# Side-chain changes in a nanobody against plasmid maintenance system killer

The target was the bacterial protein plasmid maintenance system killer.

Target sequence: MIKSYADKRTEKFATDGKHKSIPSHIIKRALMRLVQIDSATCLNDLCLPSSNHLEGLFGDRKGQSGIRINQQYRVFFIFIGGNAYDVEIVNYY

Starting nanobody, numbered sequentially along the chain: QLQLVESGGGLVQAGGSMRLSCAASRNIEDDLVGWHRQAPGKQRELVAKIIDEAVAYADSVKGRFTISRDNTKNTVYLQMNSLKVEDTAVYYCAALEIARVETYWGQGTQVTVSS

Structure prediction before any mutation:
Amino acid sequence: MIKSYADKRTEKFATDGKHKSIPSHIIKRALMRLVQIDSATCLNDLCLPSSNHLEGLFGDRKGQSGIRINQQYRVFFIFIGGNAYDVEIVNYY
Amino acid sequence: QLQLVESGGGLVQAGGSMRLSCAASRNIEDDLVGWHRQAPGKQRELVAKIIDEAVAYADSVKGRFTISRDNTKNTVYLQMNSLKVEDTAVYYCAALEIARVETYWGQGTQVTVSS
Repeated sequence: MIKSYADKRTEKFATDGKHKSIPSHIIKRALMRLVQIDSATCLNDLCLPSSNHLEGLFGDRKGQSGIRINQQYRVFFIFIGGNAYDVEIVNYY
Repeated sequence: QLQLVESGGGLVQAGGSMRLSCAASRNIEDDLVGWHRQAPGKQRELVAKIIDEAVAYADSVKGRFTISRDNTKNTVYLQMNSLKVEDTAVYYCAALEIARVETYWGQGTQVTVSS
């Protein structure tokens, strides 16, 4: 279950289905990814669908996990004890 | 304009089951659809949501409630099992129309769980 967001823009998008920093063409898939994270009970649940491209992050984000929205956008989060923390929609490229 | 009509509510004994229906006036396959509830004196809370194949539940109903849809009937369902008195509320269907970024609400249906 999602317990926190890393920033106010991601939180507002999750609540309202929009934010000025989130392009309209990714809204449906971004919402789908948030629903998938919200329903997950373990990280392995997010391996499917395979289009998630679940990965562990490195460097500045070591300890975080990521799933893919598209080529440019990702959702990053910390997953502990069946819950997701610091959920963030990121322009990865 | 999207219209949503809830049905299936009523009186049920604790431990019983009930299925709510939310009939939409158009195809809602691509929308984020949810069931919310509001008990007397409480704030409205999300119960379950569905978008495409992804579903999520509030912790209070996990394992007891199931959201599903039939796109041929433009209908979203909430199957409620093992009902508790604390599940007593008005249940609302809501849909976020992604193309317009607009949320539409049904009128609500009363669910009353008696001990």

All structures and outcomes described here were computed rather than measured, and real binding may differ.

## 1. I98Y

I98Y, in the binder's CDR3, was predicted to destabilize the complex severely. I98 had rested against target residues I27, K28 and L31, and with tyrosine the binder could not be placed reliably. The aromatic ring may have been too bulky for this helical surface. The starting design remained the running best.

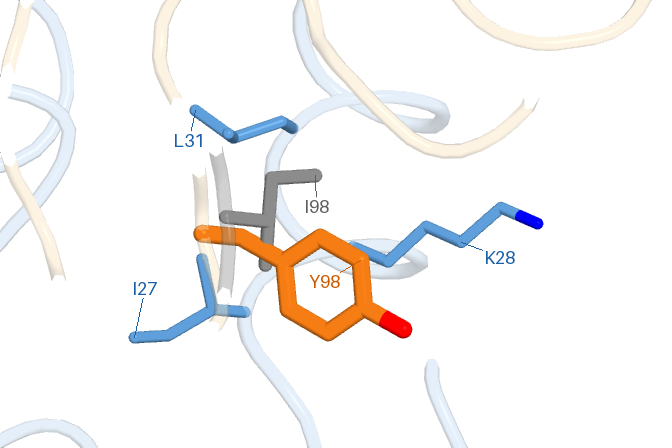
I98Y beside target I27, K28 and L31, with the old side chain in gray, the new one in orange and target residues in blue. These views use one predicted model apiece and draw its polar contacts as dashes; the text counts only contacts that most of the models share.

## 2. D30L/V55I

Combining D30L in CDR1 with V55I in CDR2 gave a far poorer predicted binder, and the pair was dropped. D30 had formed a salt bridge with target K28, whereas V55 only grazed target V35 and S39. The variant had no dependable binding mode. Loss of the charge pair was a plausible cause, although this step did not separate the changes.

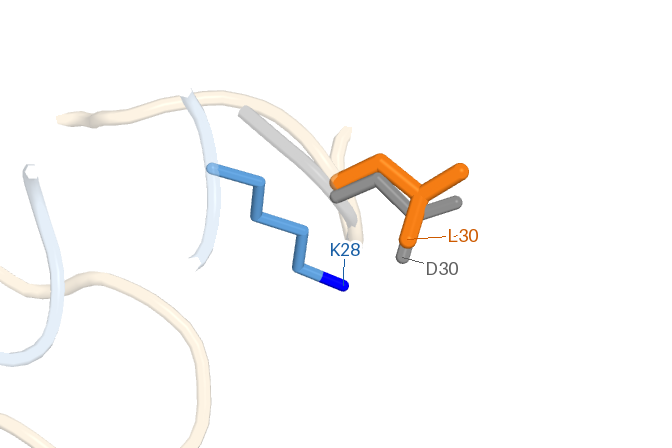
D30L near target K28, with the variant laid onto the earlier design's pose.

## 3. I51V

A large predicted destabilization followed I51V in CDR2, and isoleucine stayed. I51 had lain across target K28, L31, M32 and V35, along one face of a helix. Valine is only one carbon smaller, yet the binder's position became uncertain, suggesting that the starting interface relied heavily on this hydrophobic fit.

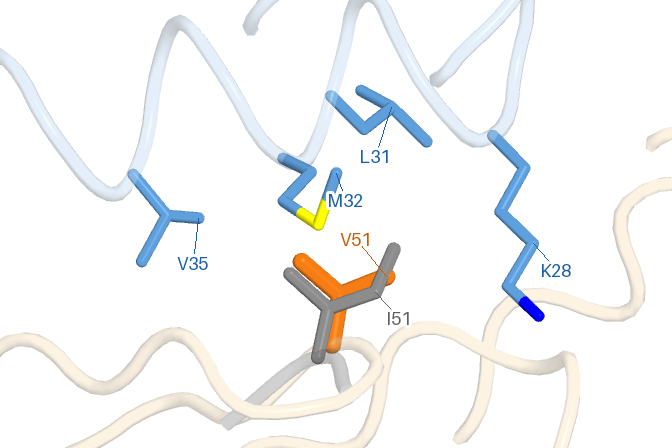
I51V with target K28, L31, M32 and V35.

## 4. E53Y

E53Y, also in CDR2, was predicted to stabilize the complex and became the running best. The glutamate had found no lasting partner, while tyrosine reached target M32 and P49, whose nonpolar side chains suit an aromatic ring. Binder D52 also gained contact and a salt bridge with target K28. These gains apparently outweighed the loss of a salt bridge between the binder's framework residue D59 and target K3.

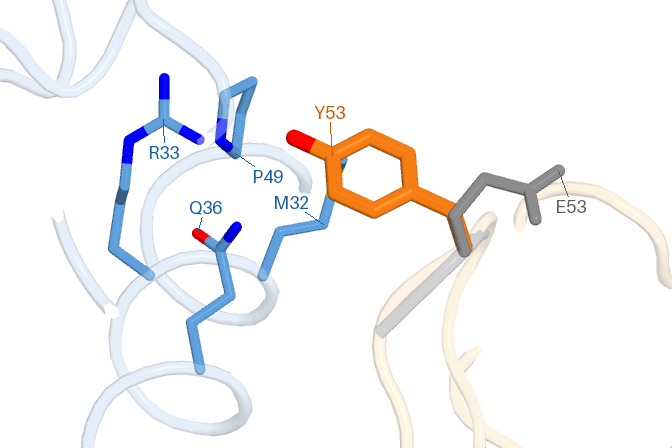
E53Y with target M32, R33, Q36 and P49.

## 5. D52R

With D52R in CDR2, the nanobody was a much poorer predicted binder, so aspartate was retained. D52 had touched target M32 and paired with target K28, and the arginine variant yielded no trustworthy arrangement. Reversing the charge probably replaced attraction to the lysine with repulsion, besides adding bulk.

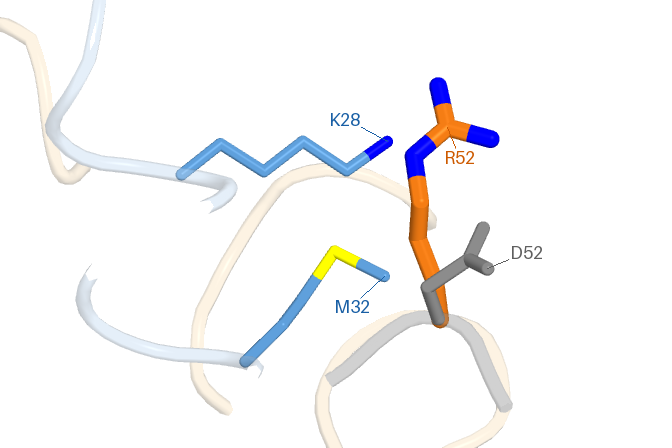
D52R near target K28 and M32, with the variant superimposed on the earlier design's pose.

## 6. Y53W

Y53W left the predicted stability essentially unchanged. Tryptophan preserved the contacts with target M32 and P49 and extended to Q36. Either ring seemed able to cover the useful nonpolar surface, with no evident reward for the extra reach. The running best kept tyrosine.

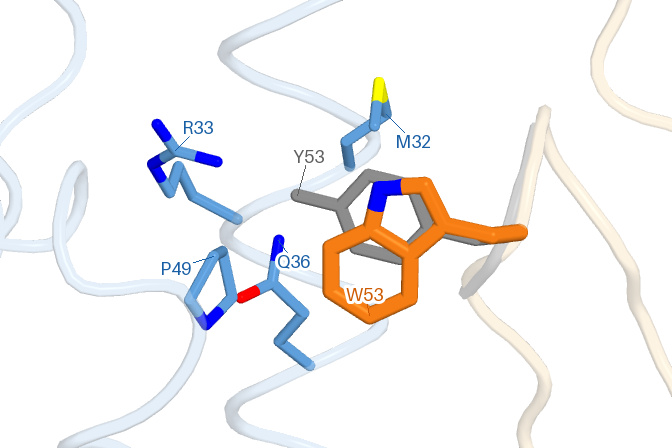
Y53W with target M32, R33, Q36 and P49.

## 7. Y53R

Y53R made a poorer predicted binder and was set aside. Arginine gave up the ring's contacts with target M32 and P49 and formed no persistent replacement. Binder D52 also lost its contact and salt bridge with target K28. Together with step 4, this suggested that the ring both covered the target and helped position the neighboring aspartate.

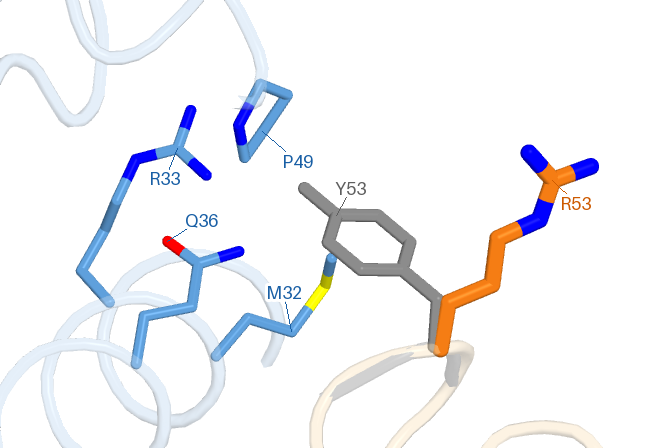
Y53R with target M32, R33, Q36 and P49.

## 8. I51V

I51V, now made in the design carrying Y53, was predicted to destabilize the complex and was not kept. Valine still touched target M32 and V35 but fell short of K28 and L31, and binder D30 no longer nestled against target K28. The penalty was milder than in step 3, perhaps because Y53 supplied another anchor, but both backgrounds favored isoleucine.

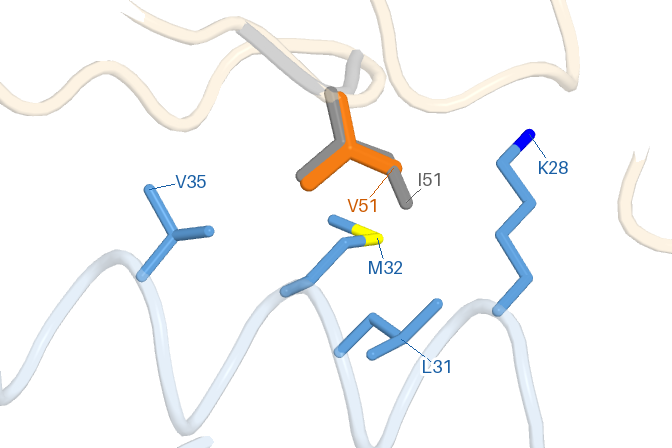
I51V in the Y53 background, with target K28, L31, M32 and V35.

## 9. V55I/I98V

V55I/I98V, spanning CDR2 and CDR3, produced a better predicted binder, and both changes were carried forward. I55 skimmed target V35 and S39 as valine had. V98 retained target I27 but withdrew from K28 and L31, while binder A54 gained contact with target M32.

A small resettling of the loops might have helped, but the contacts did not clearly explain the gain, and neither change could be credited alone. The tolerance of I55 here did cast more suspicion on D30L in step 2.

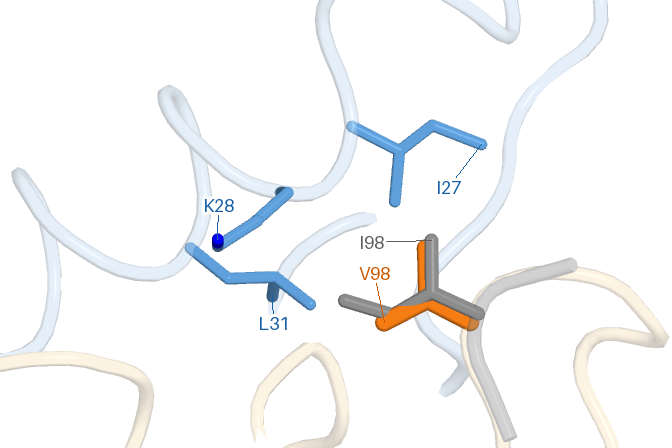
I98V with target I27, K28 and L31.

## 10. I28V

The binder's CDR1 change I28V was predicted to stabilize the complex, and it joined the running best. Neither isoleucine nor valine made sustained contact with the target, so the contacts offered no explanation. An indirect effect on loop shape was possible.

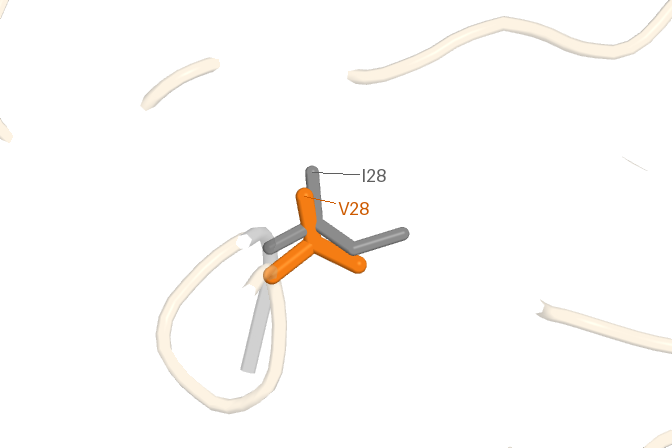
I28V in the binder, with no target residue close enough to be drawn.

## 11. D52E

D52E made little difference to predicted stability, and the running best was unchanged. Like aspartate, glutamate lay against target K28 and M32 and formed the salt bridge with K28. Set beside the arginine result, this implied that negative charge mattered more here than exact length, as is reasonable opposite a flexible lysine.

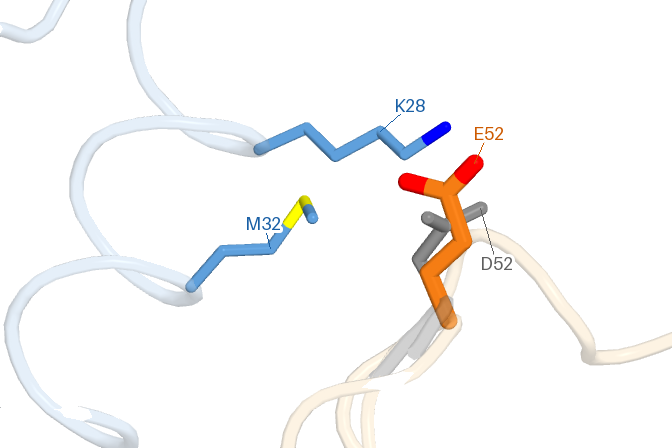
D52E with target K28 and M32.

## 12. V101T

V101T in CDR3 gave a better predicted binder and was adopted. Valine had touched G17 and K18 in a target loop. Threonine stayed against K18 and added a backbone hydrogen bond with it, while binder L96 picked up contact with target G17. Threonine resembles valine in shape but carries a hydroxyl, and it may have let CDR3 settle more comfortably along this polar loop.

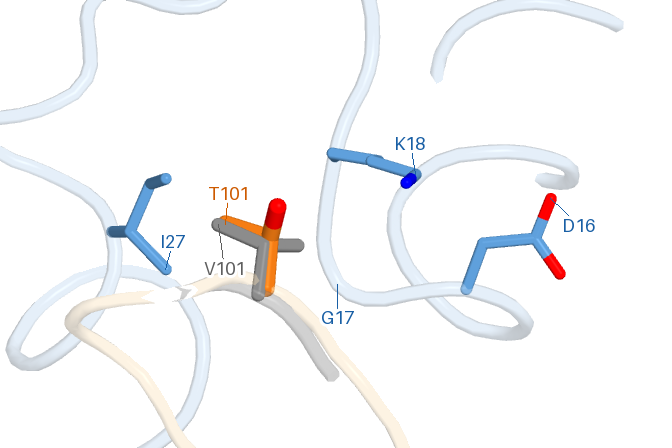
V101T with target D16, G17, K18 and I27.

## 13. I51E/T101Y

The double change I51E/T101Y was predicted to destabilize the complex greatly and was discarded. I51 had covered target K28, L31, M32 and V35, and T101 had hydrogen-bonded with target K18; the variant could not be positioned with confidence. Burying a carboxylate on a largely nonpolar patch would be costly, and tyrosine might have crowded the target loop. Either or both could have been responsible.

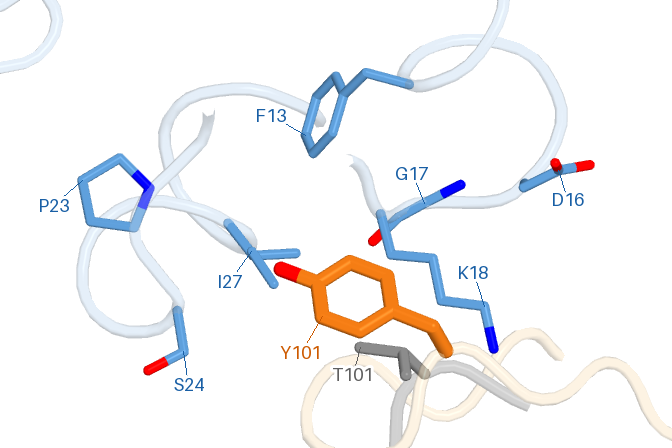
T101Y near target F13, D16, G17, K18, P23, S24 and I27, with the variant overlaid on the earlier design's pose.

## 14. L96N

L96N in CDR3 resulted in a poorer predicted binder, and leucine remained. Asparagine exchanged leucine's contact with target G17 for a hydrogen bond to the backbone of target D16. An amide must shed water to make such a bond, and the return was probably too small to replace close nonpolar contact over the glycine.

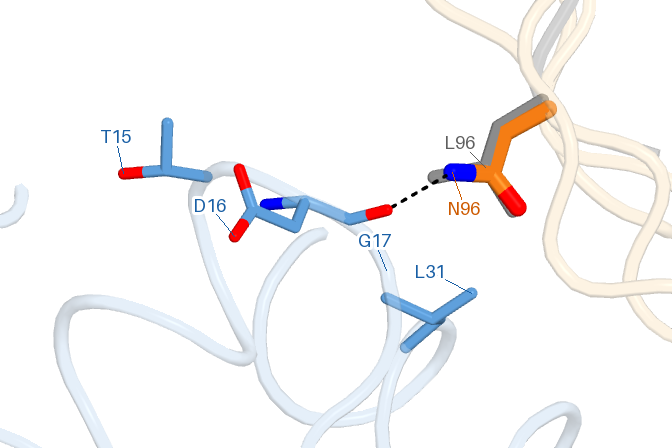
L96N with target T15, D16, G17 and L31.

## 15. D30W

D30W in CDR1 was predicted to destabilize the complex, leaving the running best as it was. Tryptophan still leaned on target K28 but could not reproduce the aspartate's salt bridge. This single change supported the suspicion from step 2 that the position's value lay in its charge.

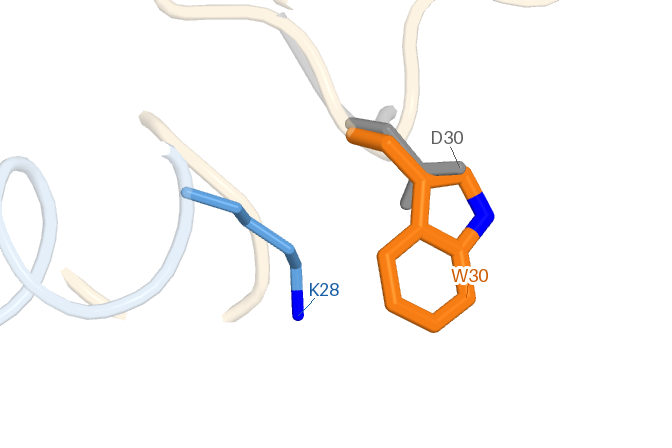
D30W with target K28.

## 16. A54V

After A54V in CDR2, predicted stability was about the same, and alanine was kept. Valine maintained the contacts with target M32 and V35 and added Q36. There appeared to be room for a slightly larger residue, but, as with Y53W, reaching this polar glutamine brought no clear benefit.

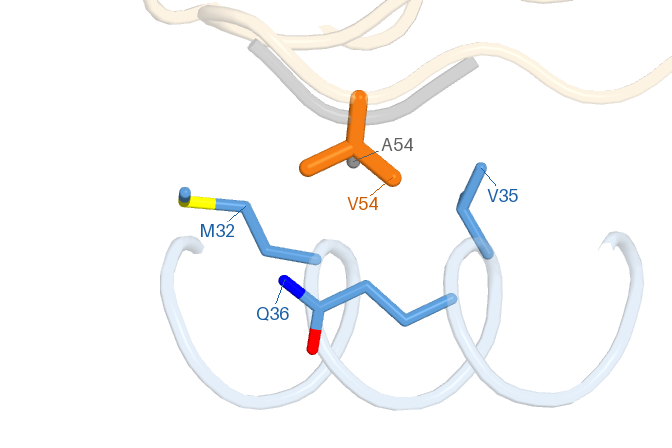
A54V with target M32, V35 and Q36.

## The resulting design and the target's preferences

The overall best design came from step 12 and carried I28V/E53Y/V55I/I98V/V101T. It was a far better predicted binder than the starting nanobody, with a confidently modelled interface.

Final sequence: QLQLVESGGGLVQAGGSMRLSCAASRNVEDDLVGWHRQAPGKQRELVAKIIDYAIAYADSVKGRFTISRDNTKNTVYLQMNSLKVEDTAVYYCAALEVARTETYWGQGTQVTVSS

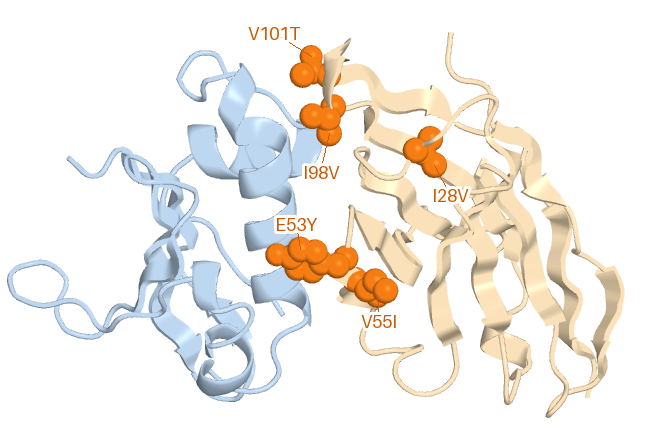
The whole final complex, with the target in pale blue, the binder in pale orange and the side chains that differ from the start as orange spheres.

The predictions favored a nonpolar CDR2 surface fitted to the target helix bearing K28, L31, M32 and V35. On the binder, this meant isoleucine at 51, an aromatic ring at 53 spanning target M32 and P49, and a small residue, alanine or valine, at 54. Beside that patch, they favored acidic binder residues at 30 and 52 to pair with target K28, with either aspartate or glutamate serving at 52.

In CDR3, the predictions favored modest side chains: leucine at 96 over target G17, threonine at 101 beside target K18, and an aliphatic residue at 98, where the final valine touched target I27 and K28. Binder L32 against target L31, binder A56 against target S39 and the salt bridge from binder K49 to target D38 completed the interface, but these positions were never varied. Binder V28 was preferred for no visible reason, and I55 and V98 were shown to help only as a pair.

The predictions argued against shortening binder I51, removing the charge at 30, placing arginine at 52 or 53, putting a bulky ring at 98, or trading leucine for an amide at 96. Added contacts alone did not ensure better predicted binding, which seemed to depend on a close nonpolar fit along the helix with negative charge held beside target K28.